User: The target is dinitrogenase iron-molybdenum cofactor biosynthesis protein from Eggerthellaceae.

Target sequence: MRIAVASDDLNVSTNVGRCTSYMCYTVDRGVITQCQNFPNPCLPPVSTAALLHNLGVDLLLSYSLDESVRRVLQEGGVEVVTGVTGTARGAVESYLAHWLLDGEALESEGEAPEELG

Starting binder: SSPSEERDRRLVQFLYEMAKLLLEREGGSLDERQGRELTRIMYEIIEEFKRKGLSAEEGRRRVREALRERVGLPESIAAILAQIAEDYFKAQ

A model of the two together, with the target as the first chain:
Amino acid sequence: MRIAVASDDLNVSTNVGRCTSYMCYTVDRGVITQCQNFPNPCLPPVSTAALLHNLGVDLLLSYSLDESVRRVLQEGGVEVVTGVTGTARGAVESYLAHWLLDGEALESEGEAPEELG
Amino acid sequence: SSPSEERDRRLVQFLYEMAKLLLEREGGSLDERQGRELTRIMYEIIEEFKRKGLSAEEGRRRVREALRERVGLPESIAAILAQIAEDYFKAQ
């Protein structure tokens, strides 16, 4: 699984299309095994979807995203979680911690707010 | 450096990192010679695009051919990187 974060200086960026980089985290069995930094060439939304697809990104974490861009990414096989803040690595770790708790210890607790709107 | 030069640098570095990733997926690697050649080729073509007014499509063709012939990238990888370059040229 690969999770990208739209990032500025290791923090979640407020502007996905103009972030400085995509920080890509390879995750195996709930643990980050690799981190790669891909400087953002600032392409239009359709091109950005193709770019993330070619990077093998399954999930994008961001602060916000226009619905039209979200649809383009989802059609390209990239799911999106918005309302994300903090450091890029911390955002990924928080996502994984929530996922692991739901899958391992709290099967029916059902915390599932993907957005903080 | 100028804002345009910074965007060009981001593109070139992005293409370098993506070439590494795509080659690793195929069990290969991008060696130092290939990385230096990729970087040099991209700056050459970007400069020609700006100075000679190449179309984005001509820029793409030149990138694809140079990555295949001079860097030695597989056709599939060269095509992916060239399309990204074309999209960049269109946005200029």
């Amino acid at each position: 699984m690969r999770i990208a974060v739209a990032s500025d200086d290791l923090n979640v960026s407020t502007n996905v299309g103009r972030c400085t980089s995509y920080m890509c985290y390879t995750v195996d069995r709930g643990v980050i095994t690799q981190c790669q930094n891909f400087p953002n060439p600032c392409l239009p939304p359709v091109s950005t979807a193709a770019l993330l697809h070619n990077l093998g990104v399954d999930l994008l974490l961001s602060y916000s995203l226009d619905e039209s861009v979200r649809r383009v990414l989802q059609e390209g096989g990239v799911e999106v979680v918005t309302g994300v803040t903090g450091t890029a690595r911390g955002a990924v770790e928080s996502y994984l911690a929530h996922w692991l708790l739901d899958g391992e210890a709290l099967e029916s607790e059902g915390e599932a707010p993907e957005e903080l709107g | 450096s100028s804002p345009s030069e910074e965007r060009d640098r981001r593109l070139v570095q992005f293409l370098y990192e993506m070439a590494k990733l795509l080659l690793e997926r195929e069990g290969g690697s991008l060696d130092e010679r290939q990385g230096r050649e990729l970087t040099r080729i991209m700056y050459e073509i970007i400069e020609e695009f700006k100075r000679k007014g190449l179309s984005a499509e001509e820029g793409r063709r030149r990138v694809r051919e140079a990555l295949r012939e001079r860097v030695g990238l597989p056709e599939s990888i060269a095509a992916i990187l060239a399309q990204i370059a074309e999209d960049y040229f269109k946005a200029q």

Expert: All structures and binding outcomes here come from computation rather than measurement.

User: What happens to binding in the mutant with E17K, R25I and I80M?

Expert: It likely drops sharply. In the starting binder, Glu17 rests on target Phe38 and Ile80 on target Asn54, while Arg25 hydrogen-bonds to the backbone of Asn54 and Leu55. Isoleucine's side chain cannot make those bonds, but the mutant has no reliable docking position, so the cause is uncertain.

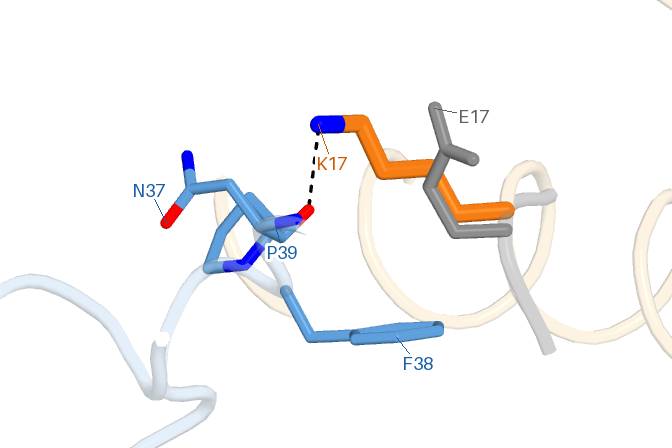
E17K beside target Asn37, Phe38 and Pro39, with the old side chain gray, the new one orange and the target blue. Here and below, any dashes link polar atoms that lie close in one sampled model; only those that persist from model to model count as bonds in the text.

User: True or false: relative to the parent sequence, M18Q with Y88F would favor binding.

Expert: False; predicted binding is far worse. Binder Met18 lies against target Asn54 and Leu55, and binder Tyr88 against Leu43. One replacement makes a greasy contact polar and the other removes a hydroxyl. With no convincing complex, neither can be singled out.

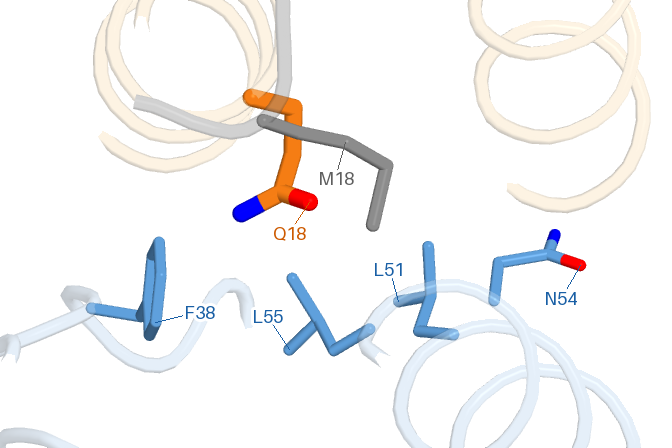
M18Q near target Leu51, Asn54 and Leu55.

User: Statement: F14W with M18Y would impair recognition of the target. True?

Expert: True, and severely, in the prediction. Binder Phe14 sits in a hydrophobic patch formed by target Phe38, Pro41, Leu51 and Leu55. Enlarging both it and its helix neighbor Met18 may crowd that patch, though the mutant's placement is too uncertain to show this.

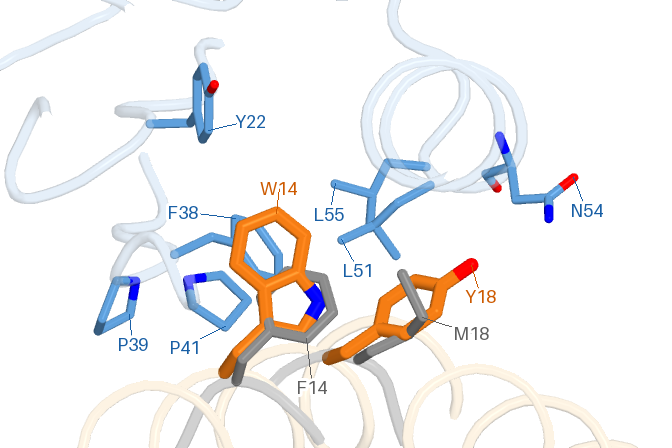
F14W and M18Y near target Phe38, Pro41 and Leu55.

User: Would F14A with I80R strengthen the binder's grip?

Expert: No, the modelled grip is much weaker. Binder Ala14 only grazes target Pro39 and Pro41, vacating most of the patch. Binder Arg80 hydrogen-bonds to Asn54 and Ile84 now leans on Leu51, but these gains apparently cannot make up for the missing ring.

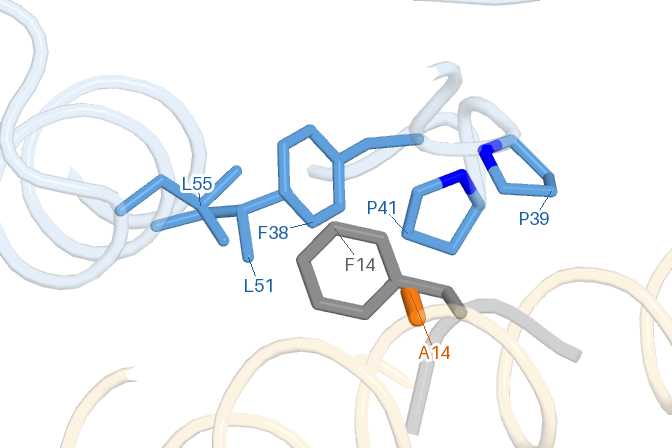
F14A facing target Phe38, Pro41, Leu51 and Leu55.

User: Explain what S2A with Q13G does to binding.

Expert: It enhances predicted binding, and this mutant becomes the parent sequence. Binder position 2, in a loop, has no lasting target contact either way. In the first helix, Gln13 rests on target Pro39, whereas Gly13 hardly reaches it. Less bulk might let the helix settle better, but the contacts offer no clear explanation.

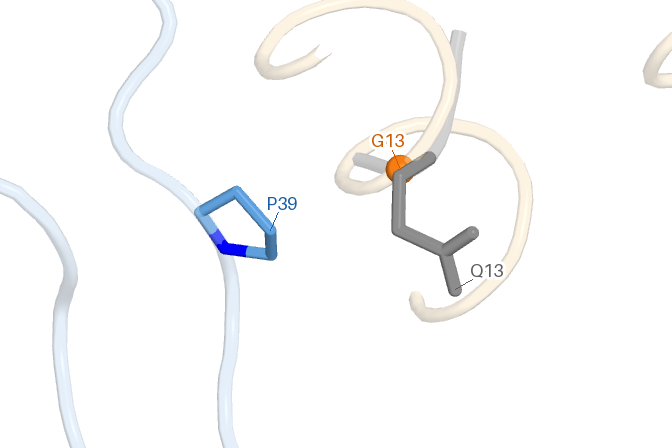
Q13G beside target Pro39.

User: Does E17T with D87T undermine what the parent sequence does well?

Expert: Yes, predicted binding suffers heavily, and no dependable complex forms. In this parent, binder Glu17 hydrogen-bonds to target Gln36 and rests on Phe38, while Asp87, in the fourth helix, hydrogen-bonds to target Ser47. Threonine is short, uncharged and less suited to helices, which could matter at either site.

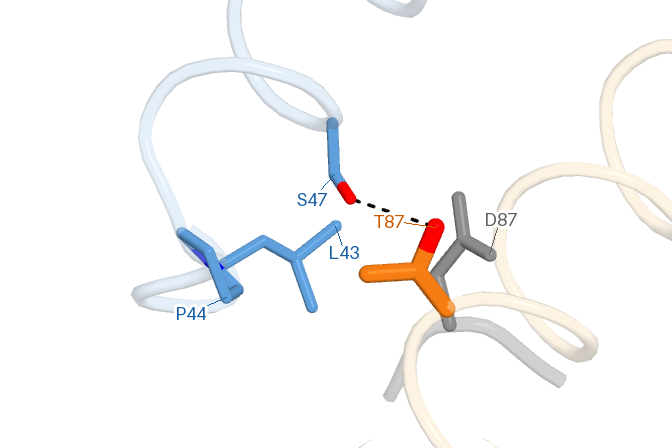
D87T near target Leu43, Pro44 and Ser47.

User: What happens to binding with E17R, E24F and A91L?

Expert: It likely goes down. Binder Arg17 keeps the contact with target Phe38 but trades the Gln36 bonds for one to Asn37's backbone. Binder Phe24 finds no stable partner, where glutamate brushed Gln34. Leu91 touches target Leu43 as well as Pro44, and Asp87 also reaches Leu43, but binder Leu11 leaves Pro41. The added bulk may shift the binder rather than secure it.

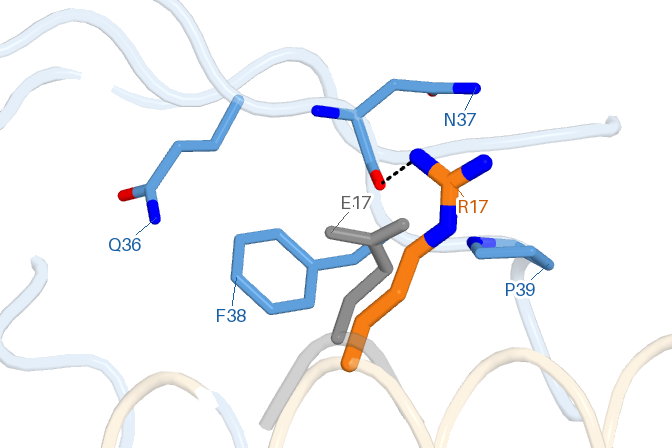
E17R beside target Gln36, Asn37 and Phe38.

User: True or false: M18L with A91W would favor binding.

Expert: False; it is expected to disfavor binding. Binder Leu18 keeps target Asn54 but loses Leu55, which suggests methionine's flexible reach matters. Binder Trp91, for all its size, touches only Pro44, as alanine does.

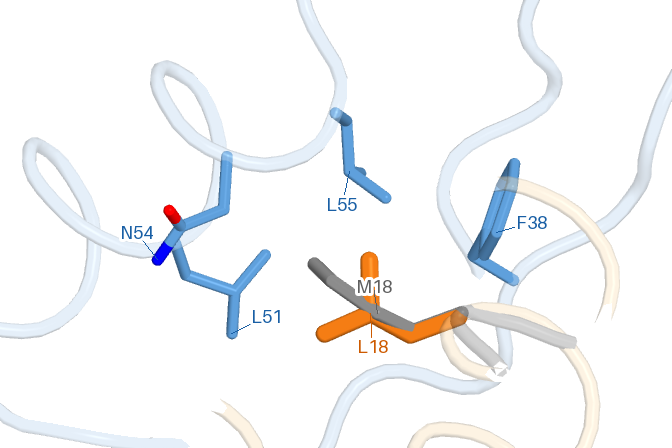
M18L near target Asn54 and Leu55.

User: Statement: F14W with S29T would impair recognition. True?

Expert: True, predicted recognition is badly impaired, with no trustworthy docking. Binder Ser29 lies in a loop without lasting target contact, so suspicion falls mainly on tryptophan, probably too large for the patch Phe14 occupies.

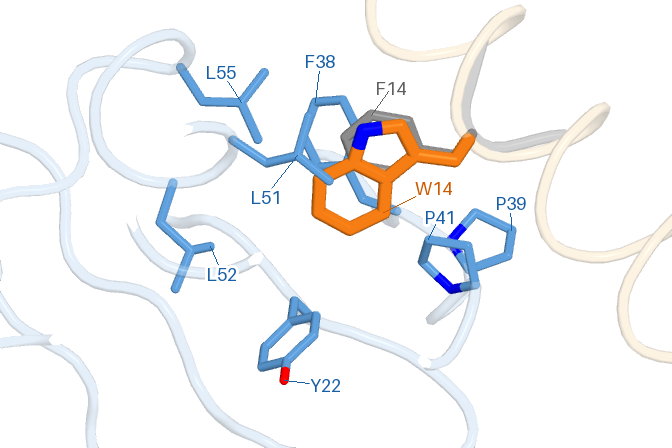
F14W among target Phe38, Pro41, Leu51 and Leu55.

User: Would L11Y, I84A and D87E strengthen the grip?

Expert: No, the computed grip weakens greatly. Binder Tyr11 still rests on target Pro41, Glu87 still bonds to Ser47, and Ala84 skims Leu51 where isoleucine skimmed Leu43. Binder Arg10 loses Pro39, hinting at a shift, but these small differences hardly explain so large a decline.

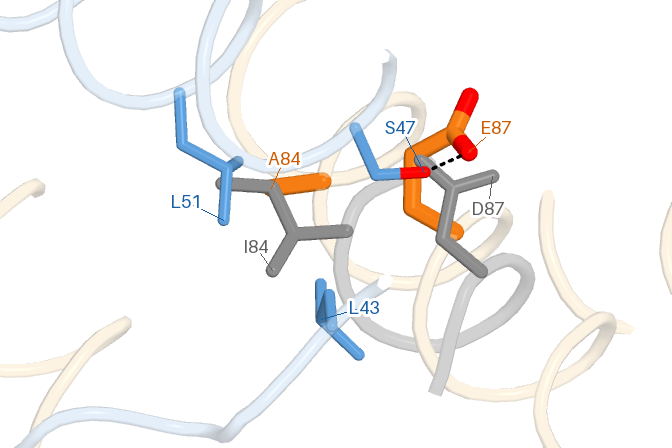
D87E and I84A near target Leu43, Ser47 and Leu51.

User: Explain what F14Y with L22F does to binding.

Expert: It greatly impairs predicted binding, leaving the binder's position unresolved. Tyrosine would push a hydroxyl into the target's hydrophobic patch, where it may lack room or a partner. Binder Leu22 only brushes target Asn54, but enlarging it could also disturb the fit.

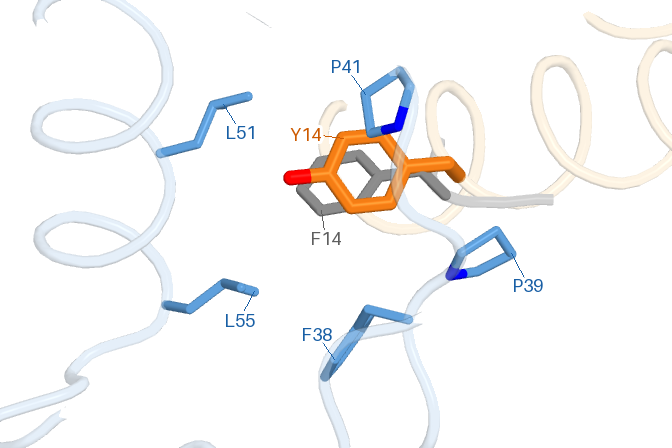
F14Y facing target Phe38, Pro41, Leu51 and Leu55.

User: Does L21I with E24S undermine what the parent sequence does well?

Expert: Yes, substantially, according to the prediction. Binder Leu21 spans target Phe38 and Leu55. Isoleucine keeps Phe38 but exchanges Leu55 for polar Gln36, with which its side chain cannot hydrogen-bond. Binder Ser24 gives up a faint contact with Gln34. Losing Leu55 with no polar bond in return may be the cost.

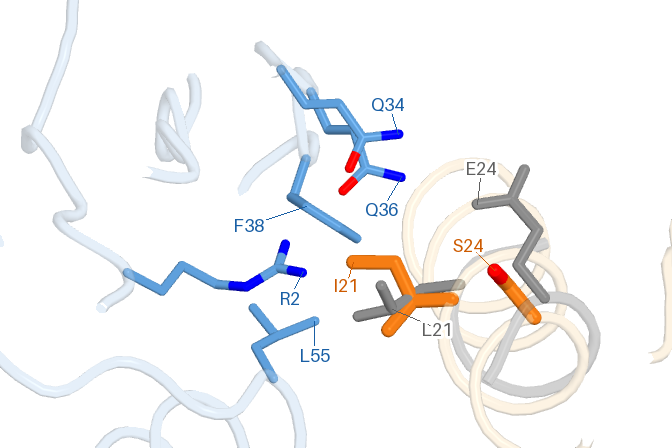
L21I and E24S near target Gln34, Gln36, Phe38 and Leu55.

User: What happens to binding with R10Y and G13A?

Expert: It likely falls steeply. Binder Arg10 stretches across target Thr20, Pro39 and Asn40, whereas tyrosine keeps only Pro39. Binder Ala13 and Phe14 now press on Pro39, and Asp87 on Leu43. These contacts seem a poor exchange for arginine's long polar reach, though alanine may itself crowd the proline.

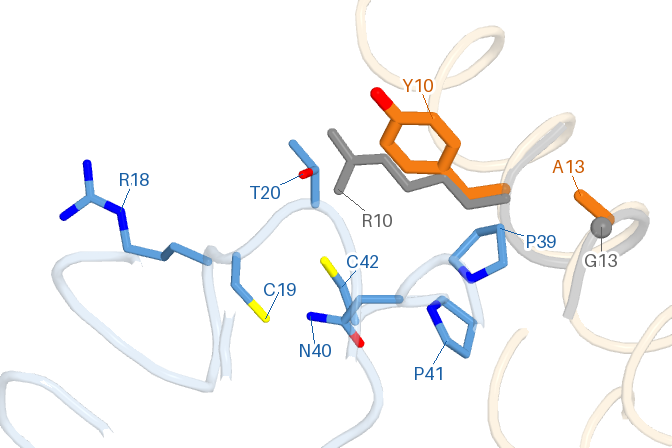
R10Y and G13A near target Thr20, Pro39 and Asn40.

User: True or false: R25L with D87M would favor binding.

Expert: False; predicted binding is much poorer, with no credible docked structure. Neither new side chain can supply the parent's hydrogen bonds, from binder Arg25 to the backbone of target Asn54 and Leu55, and from Asp87 to Ser47. Two polar anchors probably go at once.

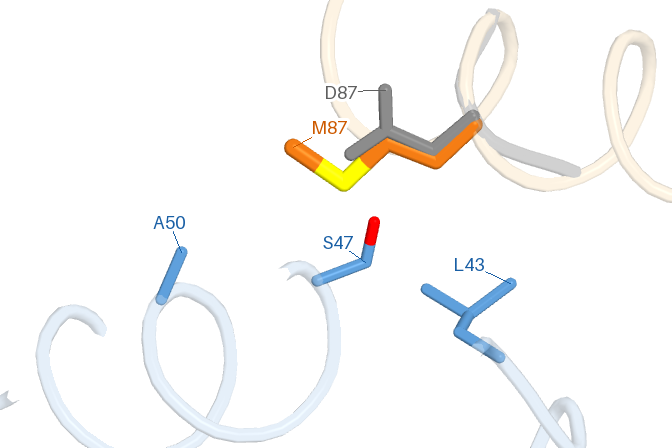
D87M, laid onto the parent's pose, near target Leu43, Ser47 and Ala50.

User: Statement: L11I, F14W and E24L would impair recognition. True?

Expert: True, the expected impairment is severe. The parent's Leu11 rests on target Pro41 and its Glu24 brushes Gln34, but the mutant cannot be placed reliably. This is the same result as in both earlier Trp14 mutants, which supports a size limit in the patch.

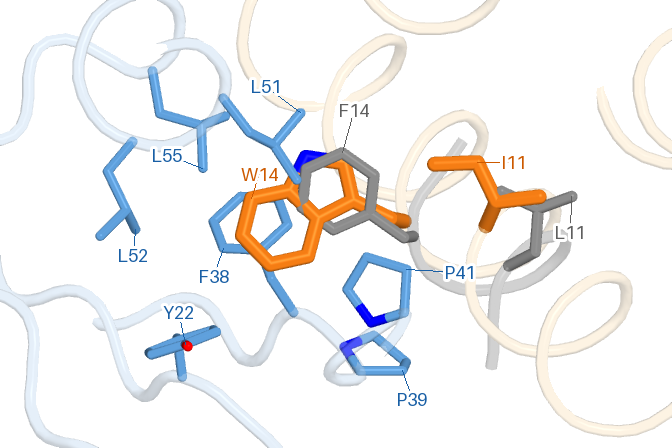
F14W and L11I near target Phe38, Pro41 and Leu55.

User: Would E17Q with L21D strengthen the grip?

Expert: Yes, predicted binding strengthens, and this becomes the parent sequence. Binder Asp21 gives up target Leu55 but keeps Phe38, forms a salt bridge with Arg2 and hydrogen-bonds to Gln36. Binder Gln17 stays on Phe38 without bonding to Gln36, and Phe14 gains Pro39. Aspartate appears to use polar partners that leucine and isoleucine cannot, although the two replacements share the credit.

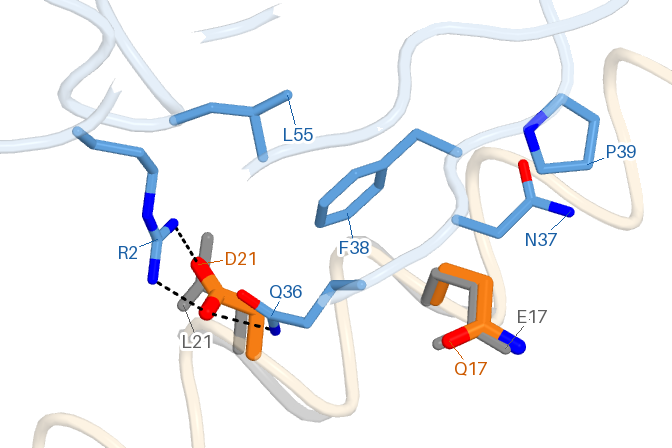
L21D and E17Q near target Arg2, Gln36 and Phe38.

User: Explain what R7L, F14M and S76D do to binding.

Expert: They enhance predicted binding, so all three are kept. Binder Leu7 reaches target Cys42, where arginine has no lasting contact. Met14 holds Phe38, Pro41 and Leu51 while releasing Pro39 and Leu55, and position 76 has no steady partner before or after. Binder Arg10 gains a hydrogen bond to Asn40's backbone, and Tyr88 meets Pro41. Flexible methionine may let the binder nestle against this loop, but its own contribution is not isolated.

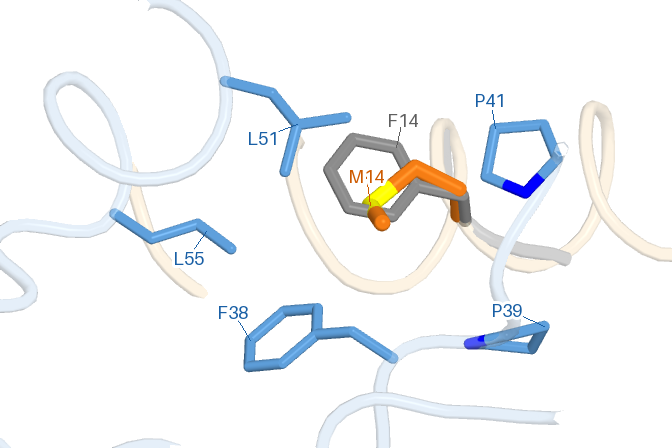
F14M among target Phe38, Pro41 and Leu51.

User: Which design comes out best?

Expert: This last mutant, which carries S2A, R7L, Q13G, F14M, E17Q, L21D and S76D. Its interface is modelled with confidence, and its predicted binding is far better than the starting binder's.

Final binder: SAPSEELDRRLVGMLYQMAKDLLEREGGSLDERQGRELTRIMYEIIEEFKRKGLSAEEGRRRVREALRERVGLPEDIAAILAQIAEDYFKAQ

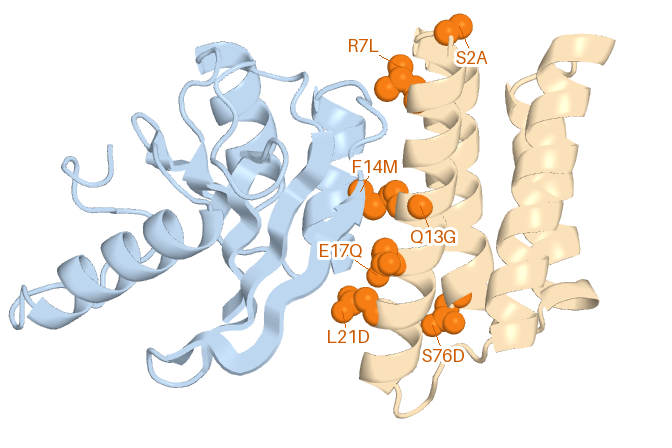
The final complex, with the target pale blue, the binder pale orange and side chains that differ from the start as orange spheres.

User: What does this target want from a binder?

Expert: The predictions favor a first helix with medium-sized hydrophobic side chains at its center: methionine or phenylalanine at 14 against target Phe38, Pro41 and Leu51, Met18 on Leu55, Leu11 on Pro41 and Leu7 on Cys42. Glycine at 13 leaves room beside target Pro39, and Gln17 rests on Phe38.

Around that core they favor polar anchors: binder Arg10 bonding to the backbone of target Cys19 and Asn40, Asp21 pairing with Arg2 and Gln36, and Arg25 bonding to Asn54's backbone despite lying near the like-charged Arg2. From the fourth helix, Asp87 bonds to target Ser47, Tyr88 covers Pro41 and Leu43, and Ile80 rests on Asn54.

They disfavor mutants with tryptophan, tyrosine or alanine at 14, positive charge at 17, extra bulk at 91, or replacements of Arg10, Met18, Arg25 or Asp87. Since every mutant combines replacements, each single-position preference remains an inference.